# Mutations in a minibinder against an ArsR family transcriptional regulator

The target was an ArsR family transcriptional regulator.

Target sequence: MKPEEIFKILSDATRLRLYRILIEANLETAVCELADAIQCTHYNASRHLKFLQLAGLVKERKNGRWVFYSAKKPEDKFIADLNKAIKSLNEDVFKEDLERFKLRIGFRKNGKIQFCINKKLFNKKEVKK

Starting binder sequence: MSEEEKEIIKEKVKVIEKVAEELLKEYEPKGINVLVMPMKEWVEIWKVDMETGFIIAAIPLEHEDLLKQSDEEIRKDIFERVEMVEEAAAQ

Modelled complex:
């Protein structure tokens, strides 16, 4: 993919946050786990992850109920250096995303995902009380 | 999956449905429905916001695991995962 297309793909805040998690995690992650980490809908996370996959930045693996995403190993120095630059971002949003991601992954049992939750919708219902 | 295994899964779905009925007693007053959704290779329990129709949580129970579990193990597994959902929601 041409460099300008990669920059275009990563110019979206949601895609940048998802990509940052995946390059830090070094772990296959389900859509619902990523959606919880960045506090968006499963649909929105799935759509953006597909863009990252089509751009060749992440890989998709289907396994029964689950669609997993993981960062691809950098194919060249440009991608390797780009990933280093992205990992250097200090904004609170990226730190908070990674903290939520770690908590979310912590619910796995023997490496297996036990549930999906739309935390935003669930907590909104609870707050109405 | 063999015909014998298909019959075992049908019986396990009945167990899951009974557990879902028990859960509904807790969740229905909160405006949350509890549905059992048989799929090709798993059974899913959905917690659904009754006002909006959105699925707020999903618990997948793989056929492979259901074939190995007793009814009591399935029941315990469901309640444990429901507790995990509540814990995750509170974070």
């Amino acid at each position: 993919m041409k460099p300008e297309e990669i920059f275009k793909i990563l110019s979206d805040a949601t895609r940048l946050r998802l990509y940052r998690i995946l390059i830090e995690a070094n772990l296959e992650t389900a859509v619902c786990e990523l959606a919880d980490a960045i506090q968006c809908t499963h649909y929105n996370a799935s759509r953006h992850l597909k863009f990252l996959q089509l751009a060749g930045l992440v890989k998709e693996r289907k396994n029964g109920r689950w669609v997993f995403y993981s960062a691809k190993k950098p194919e060249d120095k440009f991608i390797a250096d780009l990933n280093k630059a992205i990992k250097s971002l200090n904004e609170d949003v990226f730190k908070e995303d990674l903290e939520r991601f770690k908590l979310r992954i912590g619910f796995r049992k023997n490496g297996k995902i036990q549930f999906c939750i739309n935390k935003k919708l669930f907590n909104k219902k609870e707050v109405k009380k | 999956m063999s015909e014998e295994e298909k019959e075992i899964i049908k019986e396990k779905v009945k167990v899951i449905e009974k557990v879902a009925e028990e859960l509904l007693k807790e969740y229905e007053p909160k405006g949350i429905n509890v549905l059992v959704m048989p799929m090709k290779e798993w059974v899913e329990i959905w917690k659904v916001d009754m006002e909006t129709g959105f699925i707020i949580a999903a618990i997948p129970l793989e056929h492979e695991d259901l074939l190995k579990q007793s009814d009591e193990e399935i029941r315990k597994d469901i309640f444990e995962r429901v507790e995990m959902v509540e814990e995750a929601a509170a974070q």

All structures and binding outcomes described here were computer predictions, not measurements.

## A58E

A58E, in binder strand 3, gave a predicted gain over the starting design. Alanine had formed a backbone hydrogen bond with target C116. Glutamate kept it and added a salt bridge to target R65, which probably explained the gain. This variant became the reference, the best design so far and the base for further mutations.

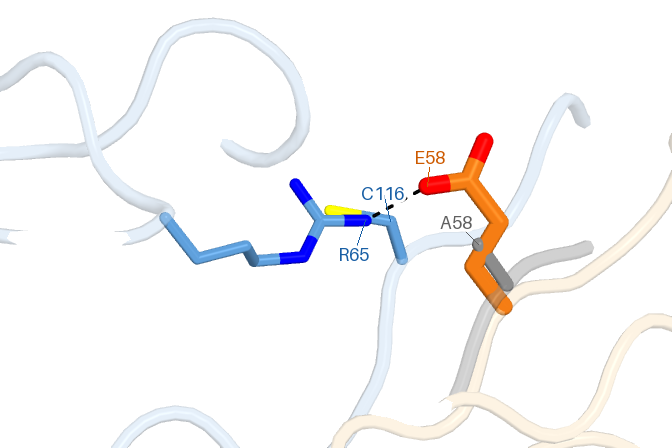
A58E with target R65 and C116, showing the old side chain in gray, the new one in orange and target residues in blue. These views use one predicted model apiece and draw its polar contacts as dashes; the text counts only contacts that most of the models share.

## K30W and E64Q

Combining K30W in helix 1 with E64Q in helix 2 produced a large predicted loss. Binder K30 had only grazed target K125, tryptophan found no lasting partner, and position 64 had none before or after. Binder K47 newly packed against target F122. These contacts did not explain the loss, and the reference stood.

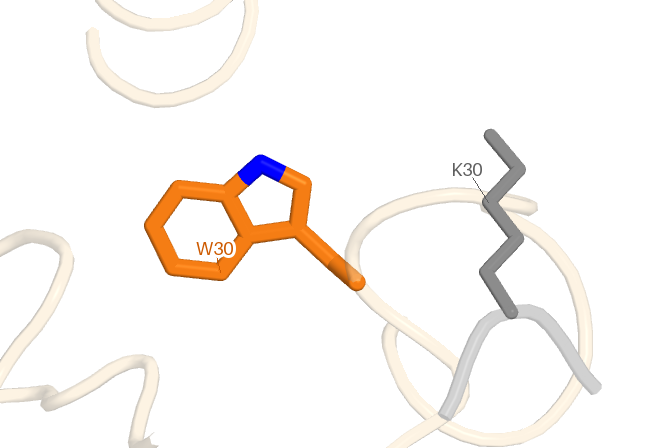
K30W, with the old binder superposed on the new pose and no target residue near enough to draw.

## E44Q and E87F

The predicted effect of E44Q in strand 2 with E87F in helix 3 was strongly negative. In the reference, binder E44 formed a salt bridge with target R65, and binder E87 lay against target F107. The variant could not be placed reliably on the target, so its contacts were unknown. Both mutations were dropped.

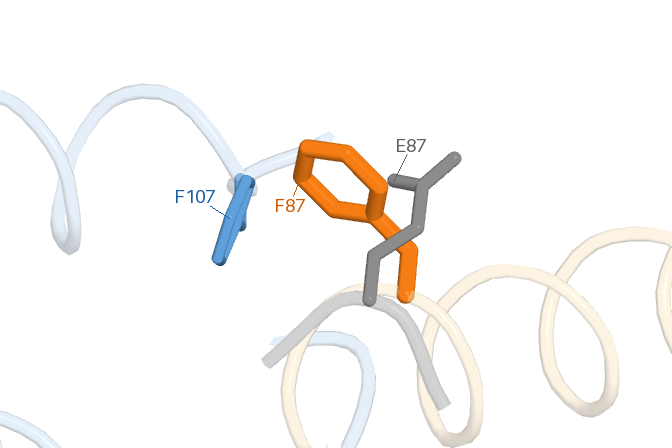
E87F with target F107.

## E44P and A88E

E44P with A88E led to a predicted loss and was not kept. Proline removed strand 2's salt bridge from position 44 to target R65. In helix 3, A88 had rested on target F107 and F115. Glutamate left F107, contacted target R104 and F115, and paired with target K119, but also approached the acidic target D36. Charge repulsion, the missing bridge or proline's distortion of the strand could each have contributed.

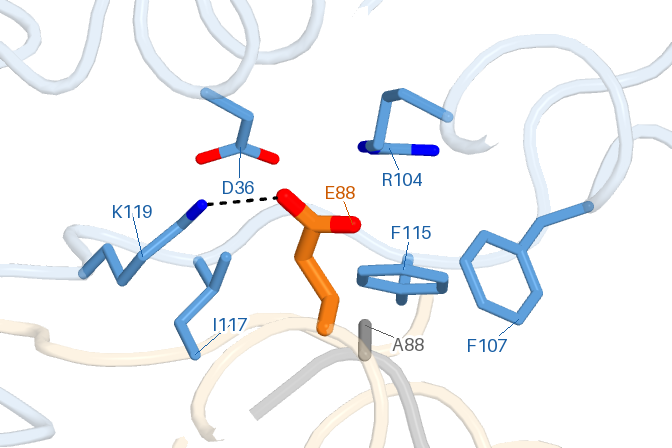
A88E with target D36, R104, F107, F115, I117 and K119.

## K40S and M84E

K40S, in a loop, and M84E, in helix 3, together caused a large predicted loss. Binder K40 had made no stable contact, whereas M84 had packed against target F107, Q114 and F115. No dependable binding arrangement emerged. A charge on that aromatic surface was a plausible cost, but this discarded variant did not separate the two mutations.

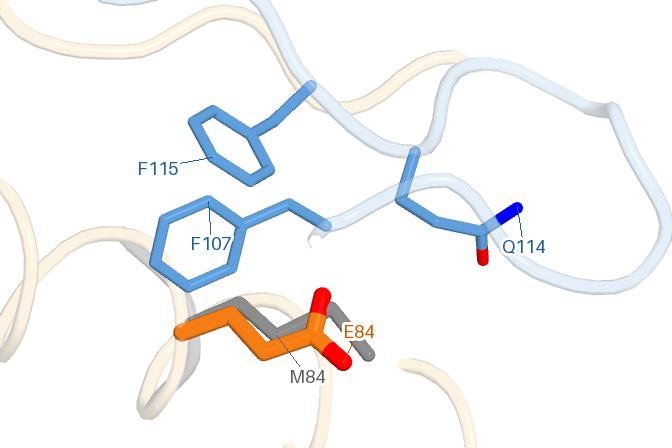
M84E with target F107, Q114 and F115, the variant superposed on the earlier design's pose.

## W42P

For W42P alone, in strand 2, the predicted effect was strongly negative. Tryptophan had packed against target R65, while proline merely brushed target W66. Binder P60 also traded its contact with target R65 for one with Q114. Proline lacks both a broad ring face and a backbone hydrogen-bond donor, so it may have uncovered the arginine and disturbed the strand. W42 was retained.

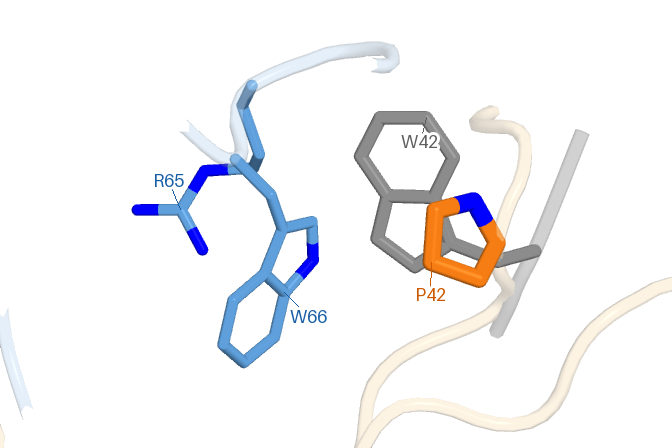
W42P with target R65 and W66.

## K30M

K30M, in helix 1, left predicted binding essentially unchanged. Lysine's glancing contact with target K125 gave way to methionine packing against target E126. The new contact brought no evident benefit, and the reference kept its lysine.

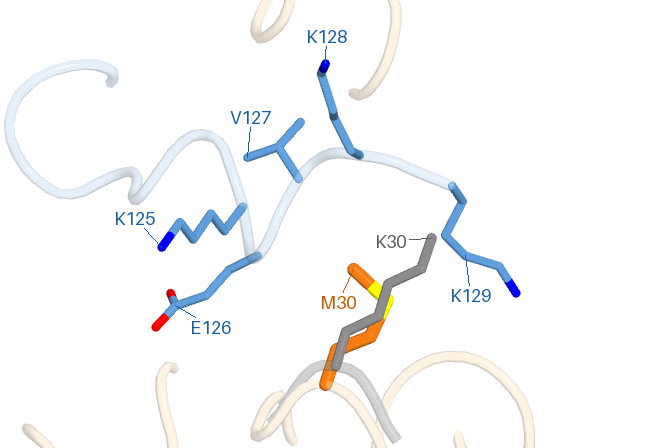
K30M with target K125, E126, V127, K128 and K129.

## R81K

A predicted loss followed R81K in helix 3. Arginine had packed against target Q114 and hydrogen-bonded to it, including to its backbone; lysine kept only the packing. Elsewhere, binder V85 gained contact with target I117, and binder I56 lost target L121. Since the charge was conserved, arginine's hydrogen-bonding guanidinium group was probably what mattered. R81 stayed.

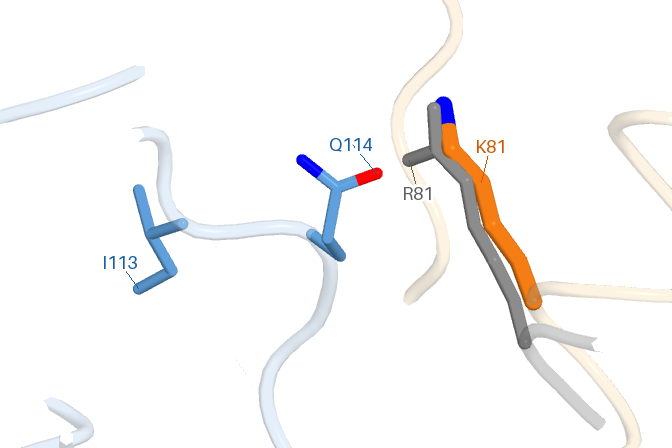
R81K with target I113 and Q114.

## V85N and E87Q

The helix 3 pair V85N and E87Q had a strongly negative predicted effect and was set aside. Binder V85 had contacted target F115, and binder E87 target F107. The variant's placement was too uncertain to assign contacts. Polar asparagine may have suited the aromatic surface poorly, although its effect was not isolated.

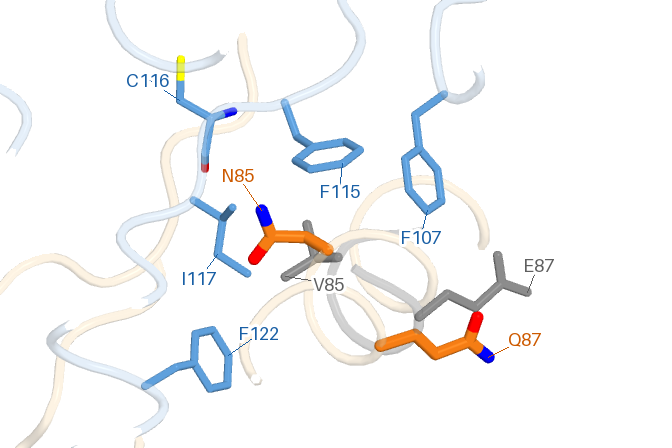
V85N and E87Q with target F107, F115, C116, I117 and F122, the variant superposed on the earlier design's pose.

## I56T and P60V

I56T and P60V, both in strand 3, brought a large predicted loss. Threonine preserved the backbone hydrogen bond to target N118 but lost isoleucine's packing against target L121 and F122. Valine kept proline's contacts with target R65 and W66 and added a backbone hydrogen bond to target Q114. Binder M84 and A89 lost contact with target Q114 and F122, respectively. Reduced packing may have outweighed the added bond, and neither mutation was kept.

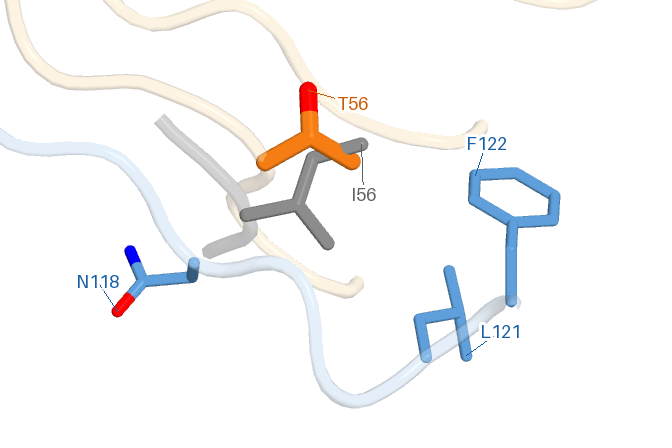
I56T with target N118, L121 and F122.

## K47F and I56L

With K47F in strand 2 and I56L in strand 3, the predicted effect was positive. Leucine retained the backbone bond to target N118 and the packing against L121 and F122, and also reached target K125. Binder K47 had skimmed target F122, whereas phenylalanine made no stable contact. Binder K30 gained packing and a salt bridge with target E126, and binder I32 met target K125. A closer fit along this target helix was a likely cause, though neither mutation could be credited alone. The variant became the reference, carrying A58E, K47F and I56L.

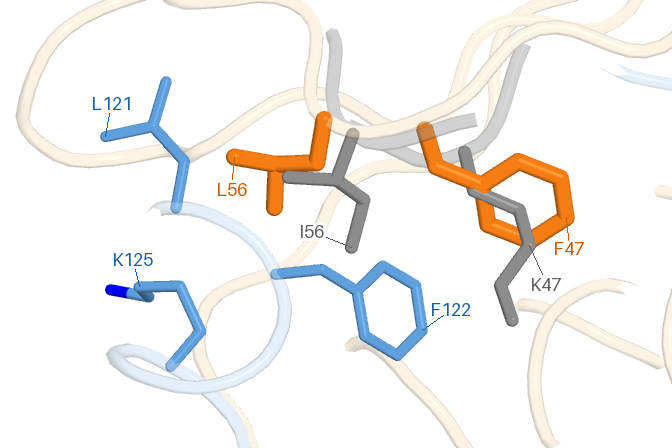
I56L and K47F with target L121, F122 and K125.

## M84E

On its own, M84E gave a predicted loss against the new reference. Glutamate still touched target F107 and F115 and formed a salt bridge with target K109, but lost methionine's contact with target Q114. The bridge apparently did not repay the cost of placing a carboxylate against aromatic rings, so M84 remained.

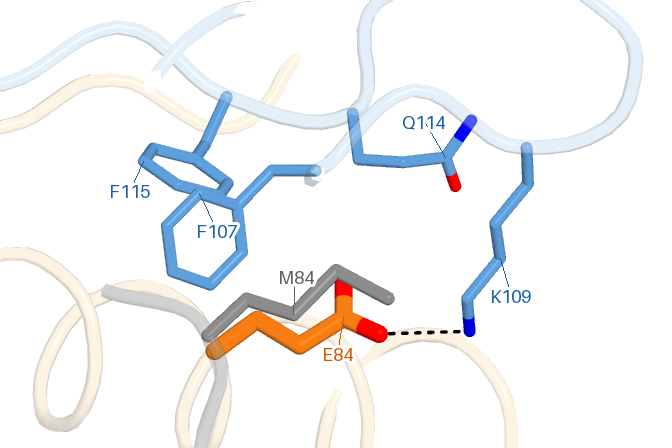
M84E with target F107, K109, Q114 and F115.

## A57L and P60K

The strand 3 mutations A57L and P60K resulted in a large predicted loss. Binder A57 had sat against target I117 and F122, and binder P60 against target R65 and W66. No reliable complex was obtained. Repulsion between the new lysine and target R65 was one possible cause, but remained conjecture. The reference was unchanged.

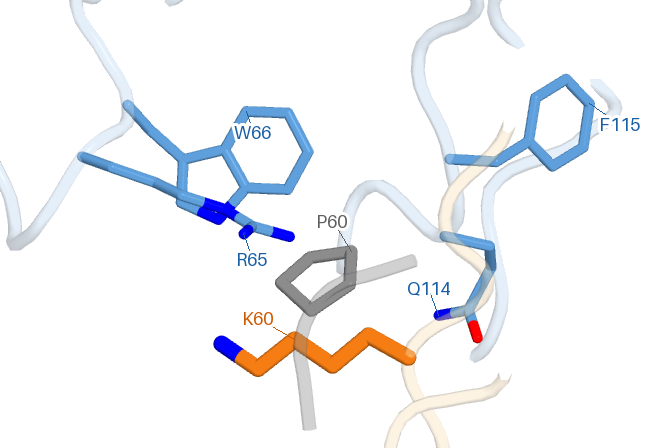
P60K with target R65, W66, Q114 and F115.

## A57F and E86R

A57F in strand 3 with E86R in helix 3 had a roughly neutral predicted effect. Phenylalanine contacted target I117 and F122, as alanine had, suggesting that position 57 could accept bulk. Arginine removed the like-charge pairing of binder E86 with target E126 but found no partner. Binder K30 lost its packing against target E126 and approached the positive target K129. The pair was not carried forward.

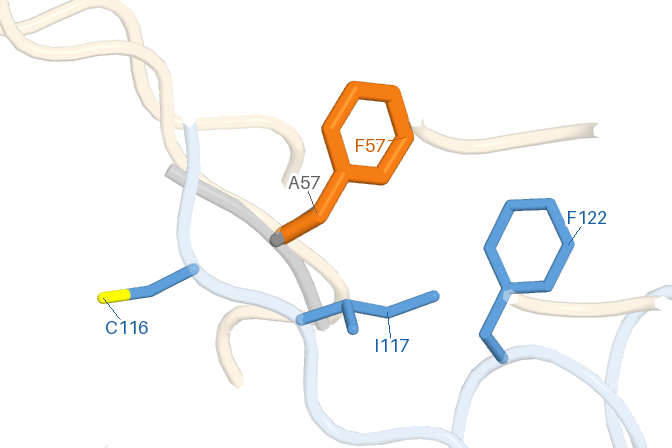
A57F with target C116, I117 and F122.

## Y27I and R81T

Y27I in helix 1 and R81T in helix 3 were strongly negative in predicted effect. Isoleucine lost tyrosine's faint contacts with target F122 and E126. Threonine packed against target Q114 and F115 without arginine's hydrogen bonds, and the salt bridges from binder K30 and D65 to target E126 and K112 disappeared. As with R81K, the missing hydrogen bonds may have mattered, though Y27I could have contributed. Both were discarded.

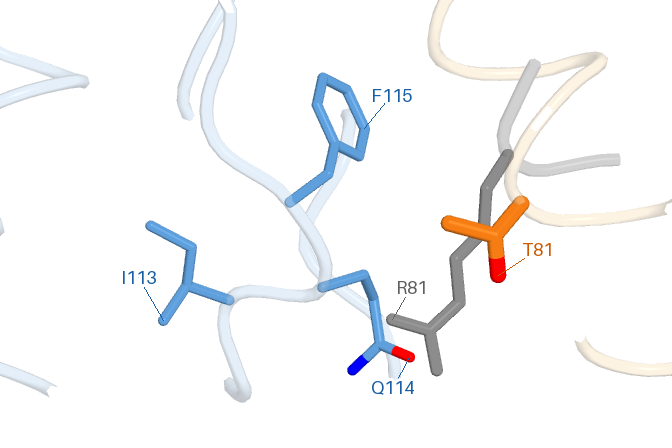
R81T with target I113, Q114 and F115.

## W42L and E58K

Introducing W42L in strand 2 and E58K in strand 3 yielded a predicted loss. Leucine gave up tryptophan's packing against target R65 and only grazed W66. Lysine kept the backbone bond to target C116 but lost the salt bridge to R65. Binder P60 also left that arginine, while binder M39 gained contact with it. Poorer complementarity around target R65 was the likely cost, and the reference stood.

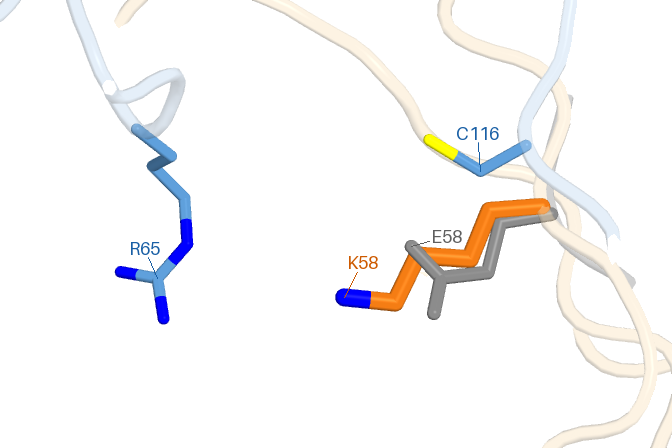
E58K with target R65 and C116.

## I32A and P60L

I32A in strand 1 plus P60L in strand 3 produced a large predicted loss. Alanine no longer reached target K125, and leucine kept target W66 but lost R65. Binder W42 shifted from target R65 to G64, binder E44 packed against R65, and binder Q91 lost target L103. Disturbed packing at either mutated site could have been responsible. Neither mutation was retained.

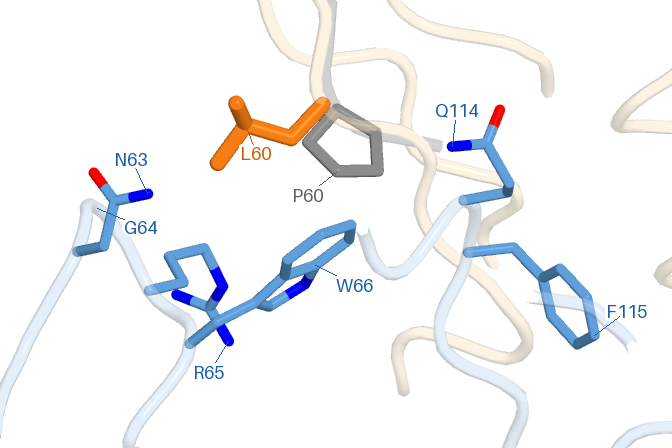
P60L with target N63, G64, R65, W66, Q114 and F115.

## E80N and A89T

The predicted effect of E80N with A89T, both in helix 3, was negative. Asparagine reduced the salt bridge with target K109 to a marginal contact. Threonine kept alanine's contacts with target F122 and N123 and added I117. Binder K30 and Q91 lost packing against target E126 and L103, respectively. The lost bridge was a plausible but unisolated cause, and the reference was kept.

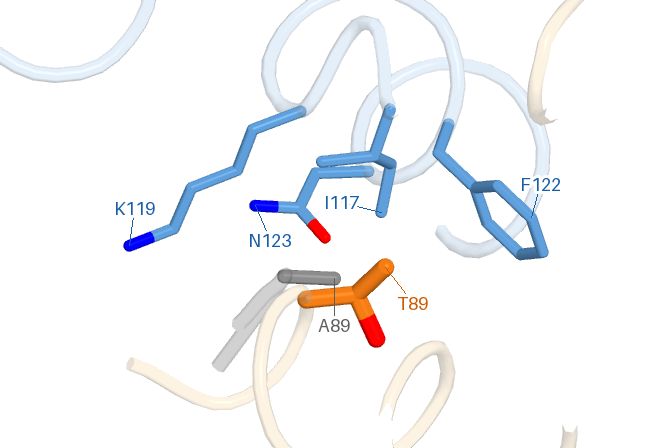
A89T with target I117, K119, F122 and N123.

## K47F, I56L and A58E combined

The best design overall carried K47F, I56L and A58E. It showed a predicted gain over the start, and its interface was modelled with confidence.

Final binder sequence: MSEEEKEIIKEKVKVIEKVAEELLKEYEPKGINVLVMPMKEWVEIWFVDMETGFILAEIPLEHEDLLKQSDEEIRKDIFERVEMVEEAAAQ

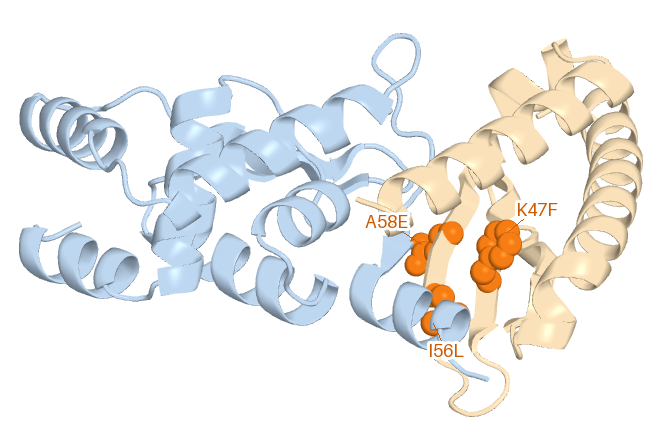
The final complex, with the target in pale blue, the binder in pale orange and the K47F, I56L and A58E side chains as orange spheres.

The predictions favored a binder whose strand 3 paired with target C116 and N118 through the backbone at positions 58 and 56. Around target R65, they favored acidic side chains at binder positions 44 and 58, tryptophan at 42 and proline at 60. Hydrophobic binder residues L56 and I32 covered the target helix bearing L121, F122 and K125, while nonpolar M84, V85 and A88 covered the target's F107 and F115 patch. Binder R81 supplied hydrogen bonds to target Q114, and binder E80 paired with target K109.

Single mutations supported the preferences at binder positions 42, 58, 81 and 84; the rest relied on paired changes. The predictions argued against proline at 42 or 44, lysine or threonine at 81, and polar or charged replacements at 56, 84, 85 or 88, even where these offered a new salt bridge.